Side-chain choices in a minibinder against an SRPBCC family protein

The target is an SRPBCC family protein from the Terrabacteria group, possibly a single domain of the full protein. The binder is a helical minibinder of 90 residues.

Target sequence: MAYSALYTVTVRVPQPKLFDYVADVSRHGEWGSADDKMKATAEKPGAPAVGARYKAEGILNGKLNASTVTITALDSPKRFAFDAEDANSVFHHEFIFSPSDGATRVERHVSMTRGPFYFPLVLAIFKGTVQKNYSGAMENLKAKMESGPSS

Starting binder sequence: DEEEVDEEIIEVLKEAGVDEDDPYYDLLFLALLQYIKNNPDATKSDLKDLIKAVYSIIKEYGFTGDEIKEIYEILKKNKLNSFFFFFYFP

This is the structural model for those sequences.
Amino acid sequence: MAYSALYTVTVRVPQPKLFDYVADVSRHGEWGSADDKMKATAEKPGAPAVGARYKAEGILNGKLNASTVTITALDSPKRFAFDAEDANSVFHHEFIFSPSDGATRVERHVSMTRGPFYFPLVLAIFKGTVQKNYSGAMENLKAKMESGPSS
Amino acid sequence: DEEEVDEEIIEVLKEAGVDEDDPYYDLLFLALLQYIKNNPDATKSDLKDLIKAVYSIIKEYGFTGDEIKEIYEILKKNKLNSFFFFFYFP
Repeated sequence: MAYSALYTVTVRVPQPKLFDYVADVSRHGEWGSADDKMKATAEKPGAPAVGARYKAEGILNGKLNASTVTITALDSPKRFAFDAEDANSVFHHEFIFSPSDGATRVERHVSMTRGPFYFPLVLAIFKGTVQKNYSGAMENLKAKMESGPSS
Repeated sequence: DEEEVDEEIIEVLKEAGVDEDDPYYDLLFLALLQYIKNNPDATKSDLKDLIKAVYSIIKEYGFTGDEIKEIYEILKKNKLNSFFFFFYFP
């Protein structure tokens, strides 16, 4: 079963700075959810590296949910990728960074590499919500970086 | 408000030619309910498009009656929490 989506923003900061922020999965809770309901914790301390694992957690319907995030590519400052895995699915995320008129364009490609047989029906029901959530997260990233990376 | 949503779903299913005896009626009802919950601005046209999409997906993938029953239970019990965590949070 195939699923892929693309989300793009242009952010008025230098490309290496945007790359370093996005590649720090432990900071994804600062921008990676439209509602600031997520946190990601490294399984062991250290800088981002291919194979580094994070527990991404959030509350949905009053229950704690978690997935394992594993960095799969870290080609600074051009390409960052990770897999997010839970019991039913694996989603691959790939961030491609490029220059754009003195700013940085970042493209987030999301695809499903493993999923349940019923995923097409789930997607048909929830596609609008999913698109809103990811678009919101990318706009949060833009707002955060354009106001200052330490805030 | 809950009763108004149920009445809208019943009306849309009737307008789409979906009889209460249709083997997918309960699944379609629940799919529409979940869709409205997640898309409060949905129109009747959007709901009818979802009905068509569900039939098209079932036909394309050839889901068995047991698979349809499994999907219904997943949606009914909202057991998509961990699956939706990915949709909302990574």

The target's site has two main parts. One is a largely helical, hydrophobic stretch from F117 to F126, which faces binder helices 2, 3 and 4. The other is a strand surface that includes A56, S67, A84, S89 and F91, where the binder's aromatic-rich helix 5 lies.

All structures and effects on binding described here come from computation, not from experiment. Each variant is compared with the parent sequence, meaning the best design up to that point.

What happens with the binder substitutions F87→L in helix 5 and F89→N in the loop after it?

Prediction: The pair is expected to be harmless, ranking about the same, and the parent sequence is kept. L87 still touches target F91 but lets go of F119 and V130. N89 trades packing on target M38 for a hydrogen bond to the G32 backbone, and binder P90 gains target V69. These gains may offset the losses.

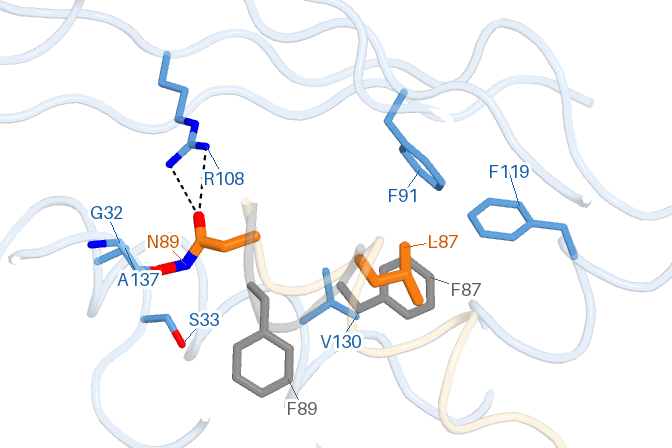
F87→L and F89→N near target G32, F91, F119 and V130, with old side chains gray, new ones orange and target residues blue. Each close-up shows one of several predicted models, with close polar atoms joined by dashes; a bond that most other predictions lack is treated as absent in the text.

How does the binder fare with Y35→V in helix 2 and F84→I in helix 5?

Prediction: It ranks far worse. V35 still meets target I125, while I84 keeps target F126 but loses V122. Both substitutions put β-branched residues into helices, which may cost stability, but the small change in contacts does not explain so large a drop.

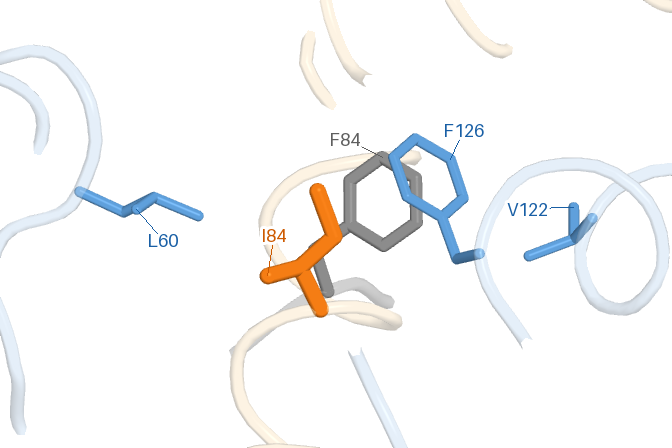
F84→I beside target L60, V122 and F126.

What follows from F63→L, in the loop before helix 4, together with F83→Y in helix 5?

Prediction: The variant is a poorer predicted binder. L63 holds target F117 but no longer reaches L121. Binder F83 sits among target S89, F91, P116, F119 and V122, whereas Y83 only grazes N88 and Y118. That mostly nonpolar pocket may have no room for a hydroxyl, though either substitution could be responsible.

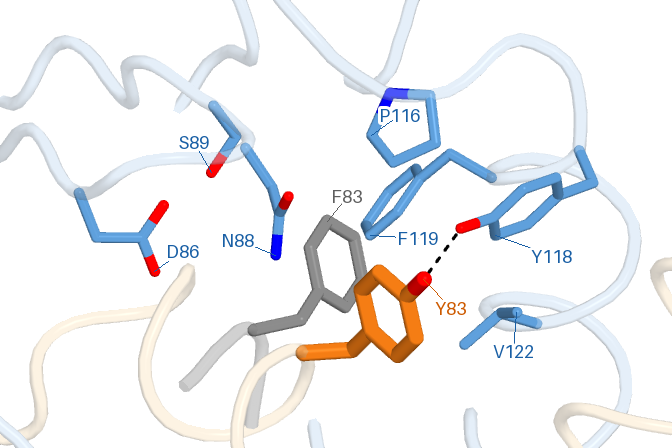
F83→Y with target N88, S89, P116, Y118, F119 and V122.

Suppose the binder takes N39→H in the loop after helix 2 and L50→F in helix 3. How does it rank?

Prediction: It ranks far worse, and no reliable bound arrangement emerges. In the parent sequence, N39 only brushes target I125 and G128, while L50 rests on target A124. A ring at position 50 might crowd the target helix, but there are no dependable new contacts to confirm this.

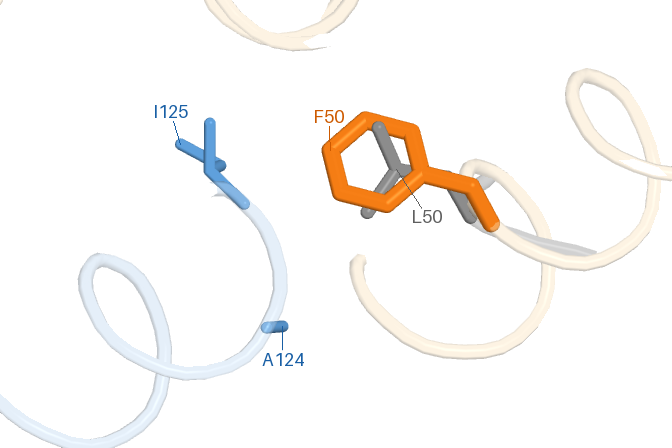
L50→F, overlaid on the parent's pose, near target A124 and I125.

What is the effect of I57→M in helix 3 with F85→A in helix 5?

Prediction: The pair is predicted to be very harmful. M57 retains target P120 and loses L121. Binder F85 covers target A56, E57, G58, N65 and A66, but A85 lies at A84 and D86 in a shifted pose, with a backbone hydrogen bond to D86. A methyl group probably cannot replace a broad ring on these strands.

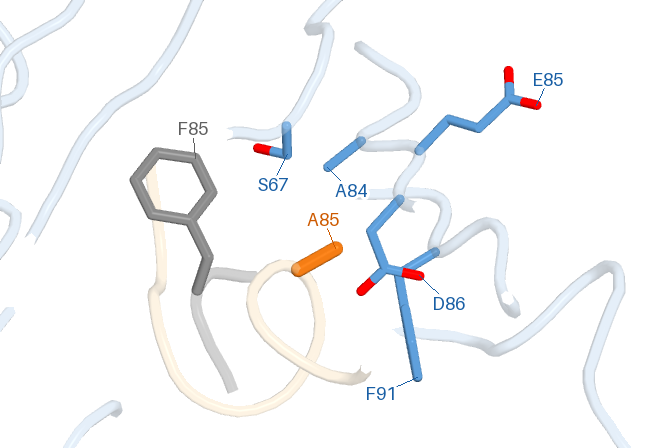
F85→A near target A84, E85 and D86, with the parent overlaid on the variant's pose.

Where does a variant with Y35→Q in helix 2 and I74→V in helix 4 stand?

Prediction: It ranks far worse. Q35 hardly reaches target I125, where the tyrosine rests, and the shorter V74 loses target Y118. Binder L75 and L80 also come away from target I125 and V122, respectively. Despite some new contacts elsewhere, thinner coverage of the hydrophobic stretch is a plausible cause.

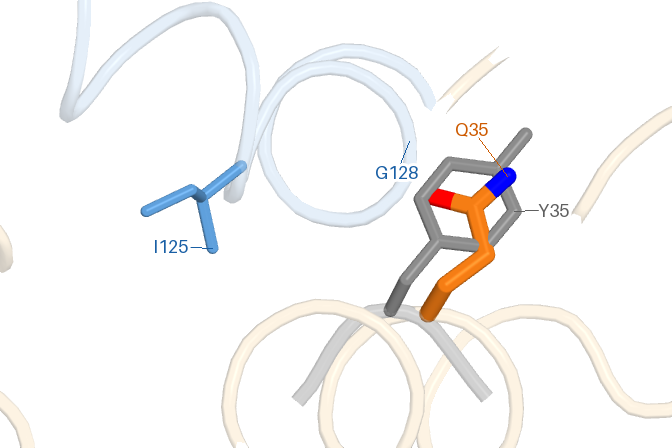
Y35→Q near target I125 and G128, with the parent overlaid on the variant's pose.

What do I71→L in helix 4 and N78→T in the following loop do?

Prediction: They give a much poorer predicted binder. Binder I71 spans target F117, Y118 and L121, but L71 meets only L121, and the pose moves. T78 loses the faint contact that N78 makes with target N61. Leucine and isoleucine are the same size, so shape may matter at position 71.

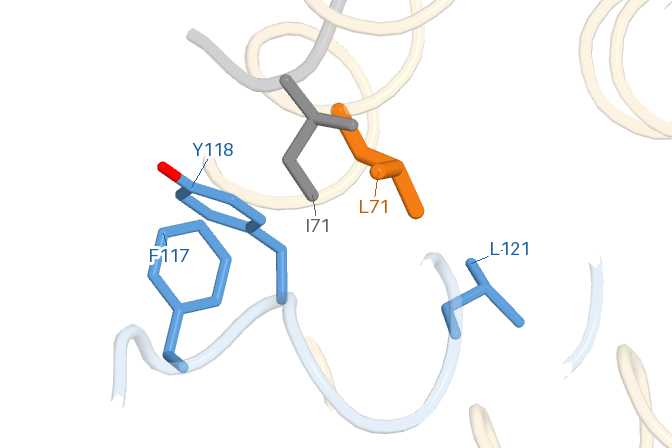
I71→L against target F117, Y118 and L121.

How does Y35→L in helix 2 combine with L75→Q in helix 4?

Prediction: The variant ranks far worse and cannot be placed on the target with confidence. Both original residues lie against target I125. Glutamine brings a polar amide to that nonpolar surface, and leucine lacks the tyrosine's flat face, so either could contribute.

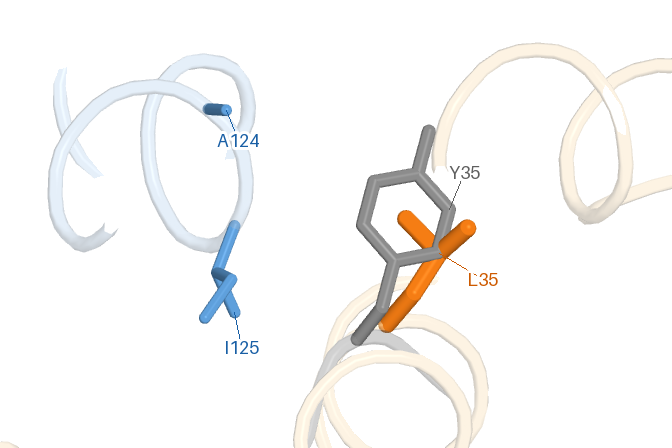
Y35→L, overlaid on the parent's pose, beside target A124 and I125.

What results from V54→A in helix 3 and F87→V in helix 5?

Prediction: This pair is expected to be very harmful, leaving the bound pose uncertain. In the parent sequence, V54 touches target L121, and F87 touches target F91, F119 and V130. Both substitutions remove nonpolar bulk. Since leucine at 87 is tolerated alongside F89→N, ring loss alone is an incomplete explanation; valine's shape or the trimming of V54 may matter more.

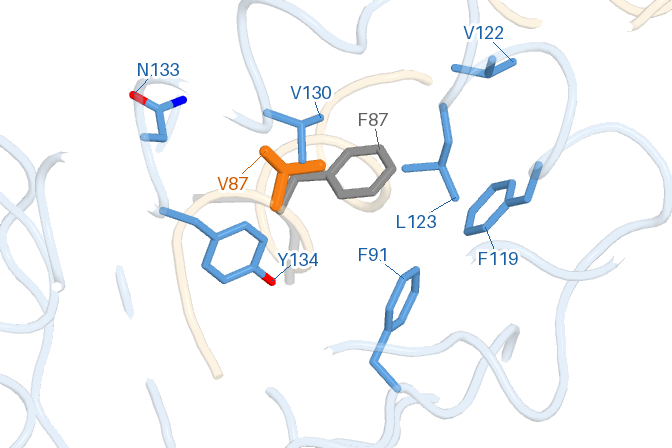
F87→V among target F91, F119, V130 and Y134.

How does the design respond to N38→S in helix 2 and F87→Y in helix 5?

Prediction: It ranks worse. Binder N38 lies against target F126 and makes a backbone hydrogen bond with T129, while S38 only skims T129. As the pose shifts, Y87 leaves the pocket of target F91, F119 and V130 for M38, A56, V69 and F82, and hydrogen-bonds to H28. The new contacts apparently do not repay those lost.

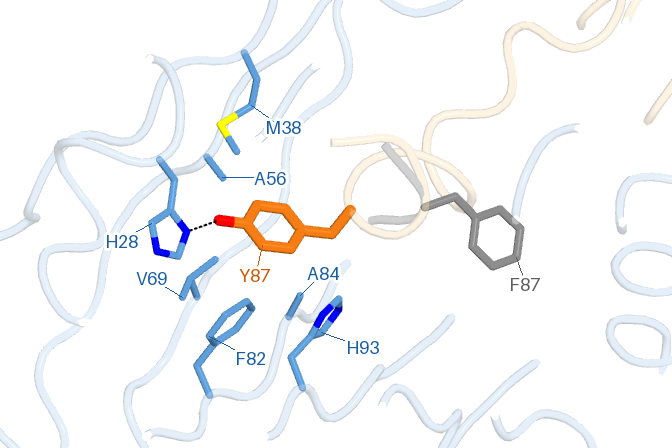
F87→Y near target H28, M38, V69 and F82, with the parent overlaid on the variant's pose.

What about L50→M in helix 3 with F89→M in the terminal loop?

Prediction: The result is a poorer predicted binder. Position 50 moves from target A124 to I125, and position 89 from target M38 to A84. The binder shifts, and its L75 loses target I125. The flexible methionines may define the fit less well.

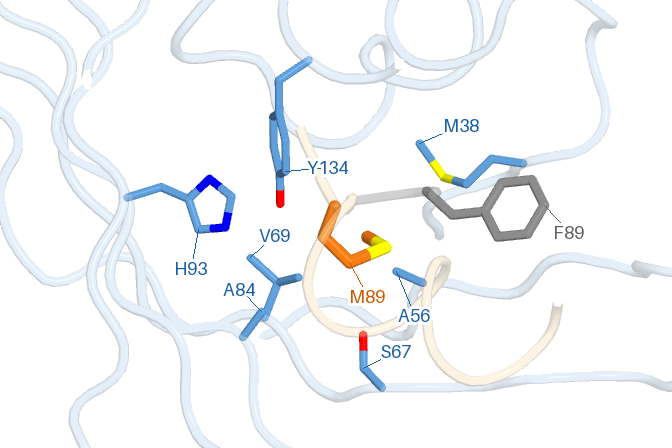
F89→M with target M38, V69 and A84.

What comes of A31→S in helix 2 and L75→F in helix 4?

Prediction: The variant ranks better and becomes the parent sequence. S31 touches target I125, as alanine does. In an altered pose, F75 reaches target Y118, L121 and V122, where leucine meets only I125. The larger ring probably fills this hydrophobic surface more fully, although its effect is not separated from that of serine.

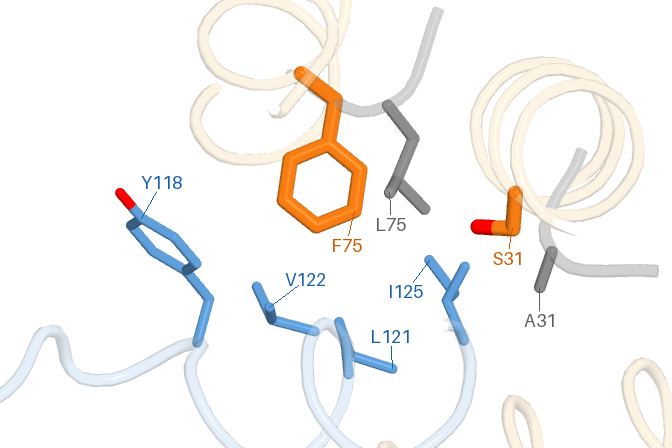
L75→F and A31→S with target Y118, L121, V122 and I125.

On this parent sequence, what do S31→W in helix 2 and F84→Y in helix 5 do?

Prediction: They are predicted to be very harmful. W31 adds target L121 to its I125 contact. Binder F84 now rests on target L60, and Y84 adds F126, T129, V130 and a hydrogen bond to N133. However, the pose moves, pulling binder N38 off target F126 and T129 and binder L50 off A124. Extra bulk may win local contacts at the expense of the wider fit.

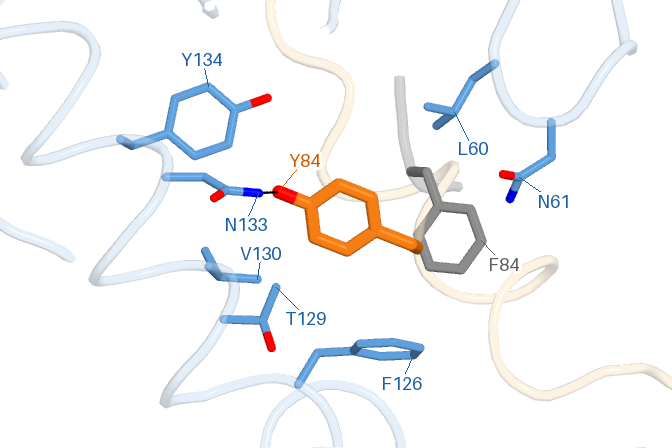
F84→Y among target L60, F126, T129, V130 and N133.

How does the binder rank with F84→D and F86→Q, both in helix 5?

Prediction: It ranks worse. D84 exchanges packing on target L60 for a salt bridge with K63. Q86 keeps target F91, loses a backbone hydrogen bond with Y134, and bonds to S89 and the backbones of A84 and S89. The pose also shifts. One possibility is that the salt bridge is a poor trade for nonpolar packing at position 84.

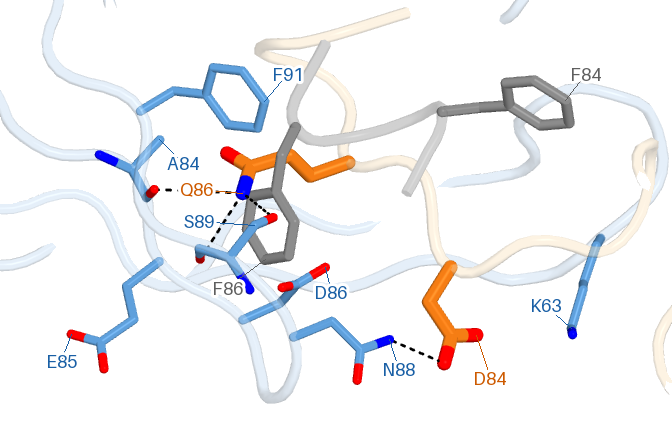
F86→Q and F84→D near target K63, A84, S89 and F91.

What happens with Q34→L in helix 2 and F86→N in helix 5?

Prediction: This is a better predicted binder, and both substitutions pass into the parent sequence. L34 meets target F126 as glutamine does, but with a wholly nonpolar side chain. N86 gives up target F91 and Y134 and hydrogen-bonds to S67, S89 and the backbones of A84, E85 and S89. A short amide seems well matched to these polar strand groups, though L34 may share the credit.

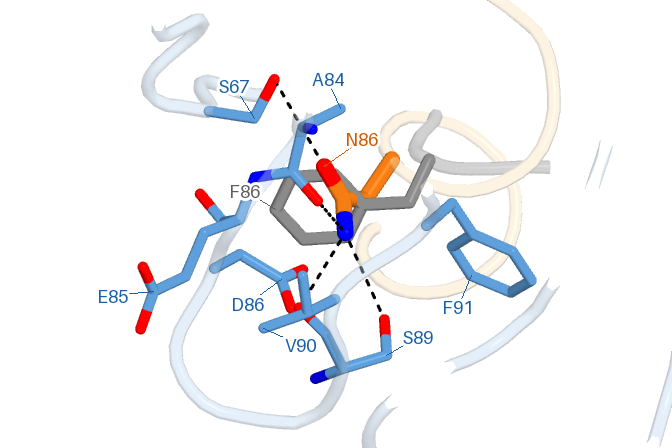
F86→N with target S67, A84, E85, D86 and S89.

What is the outcome of F63→D in the loop before helix 4, with I71→L in that helix?

Prediction: The variant ranks worse and is not kept. Binder F63 covers target F117 and L121, whereas D63 makes no lasting contact. L71 keeps target Y118 but also loses F117 and L121. A carboxylate is probably ill suited to this nonpolar patch, and leucine again covers less of it than isoleucine.

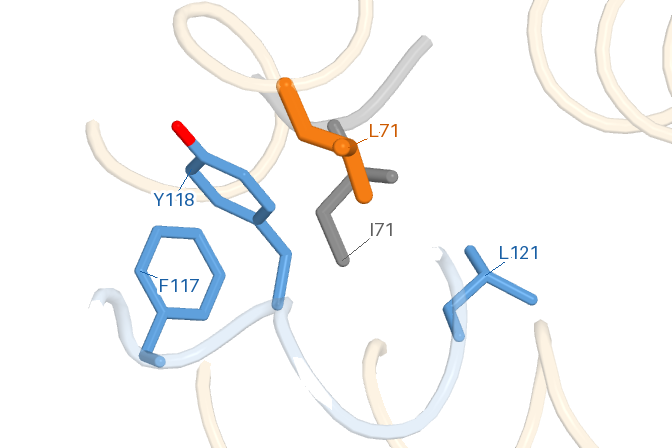
I71→L beside target F117, Y118 and L121.

The best design overall carries A31→S, Q34→L, L75→F and F86→N. It ranks far better than the starting sequence, and its interface is predicted with confidence.

Final binder sequence: DEEEVDEEIIEVLKEAGVDEDDPYYDLLFLSLLLYIKNNPDATKSDLKDLIKAVYSIIKEYGFTGDEIKEIYEIFKKNKLNSFFFNFYFP

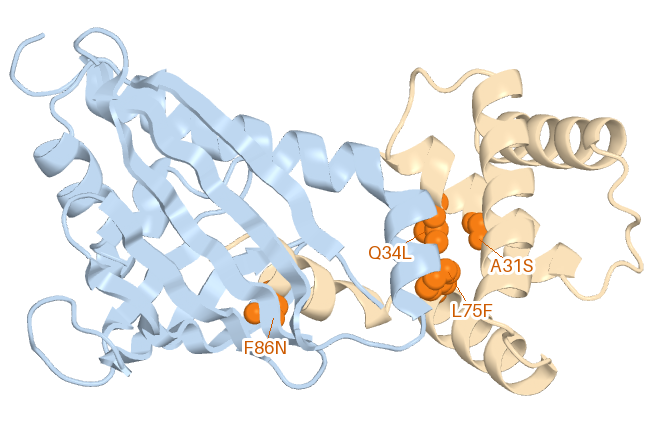
The whole final complex, with the target pale blue, the binder pale orange and the side chains that differ from the start as orange spheres.

The predictions favor close nonpolar coverage of the target's F117 to F126 stretch. Binder F63 and I71 cover target F117 and L121, supported by V54, I57 and I74. Further along, binder L34, Y35, L50 and the ring of F75 extend the coverage to target F126. A small residue appears to suit position 31, and binder N38 supplies a hydrogen bond to target T129.

In helix 5, the predictions favor phenylalanine at 83, 84 and 85, a sizeable nonpolar residue at 87, and asparagine at 86 to hydrogen-bond with the target's strands. Loop position 89 appears to accept asparagine as well as phenylalanine.

The predictions disfavor variants that shorten the nonpolar side chains facing the hydrophobic stretch, replace Y35, L50 or I71, add hydroxyls to the rings at 83, 84 or 87, or put polar or charged residues at 63, 75 or 84. Because the substitutions come in pairs, each preference for a single position remains an inference.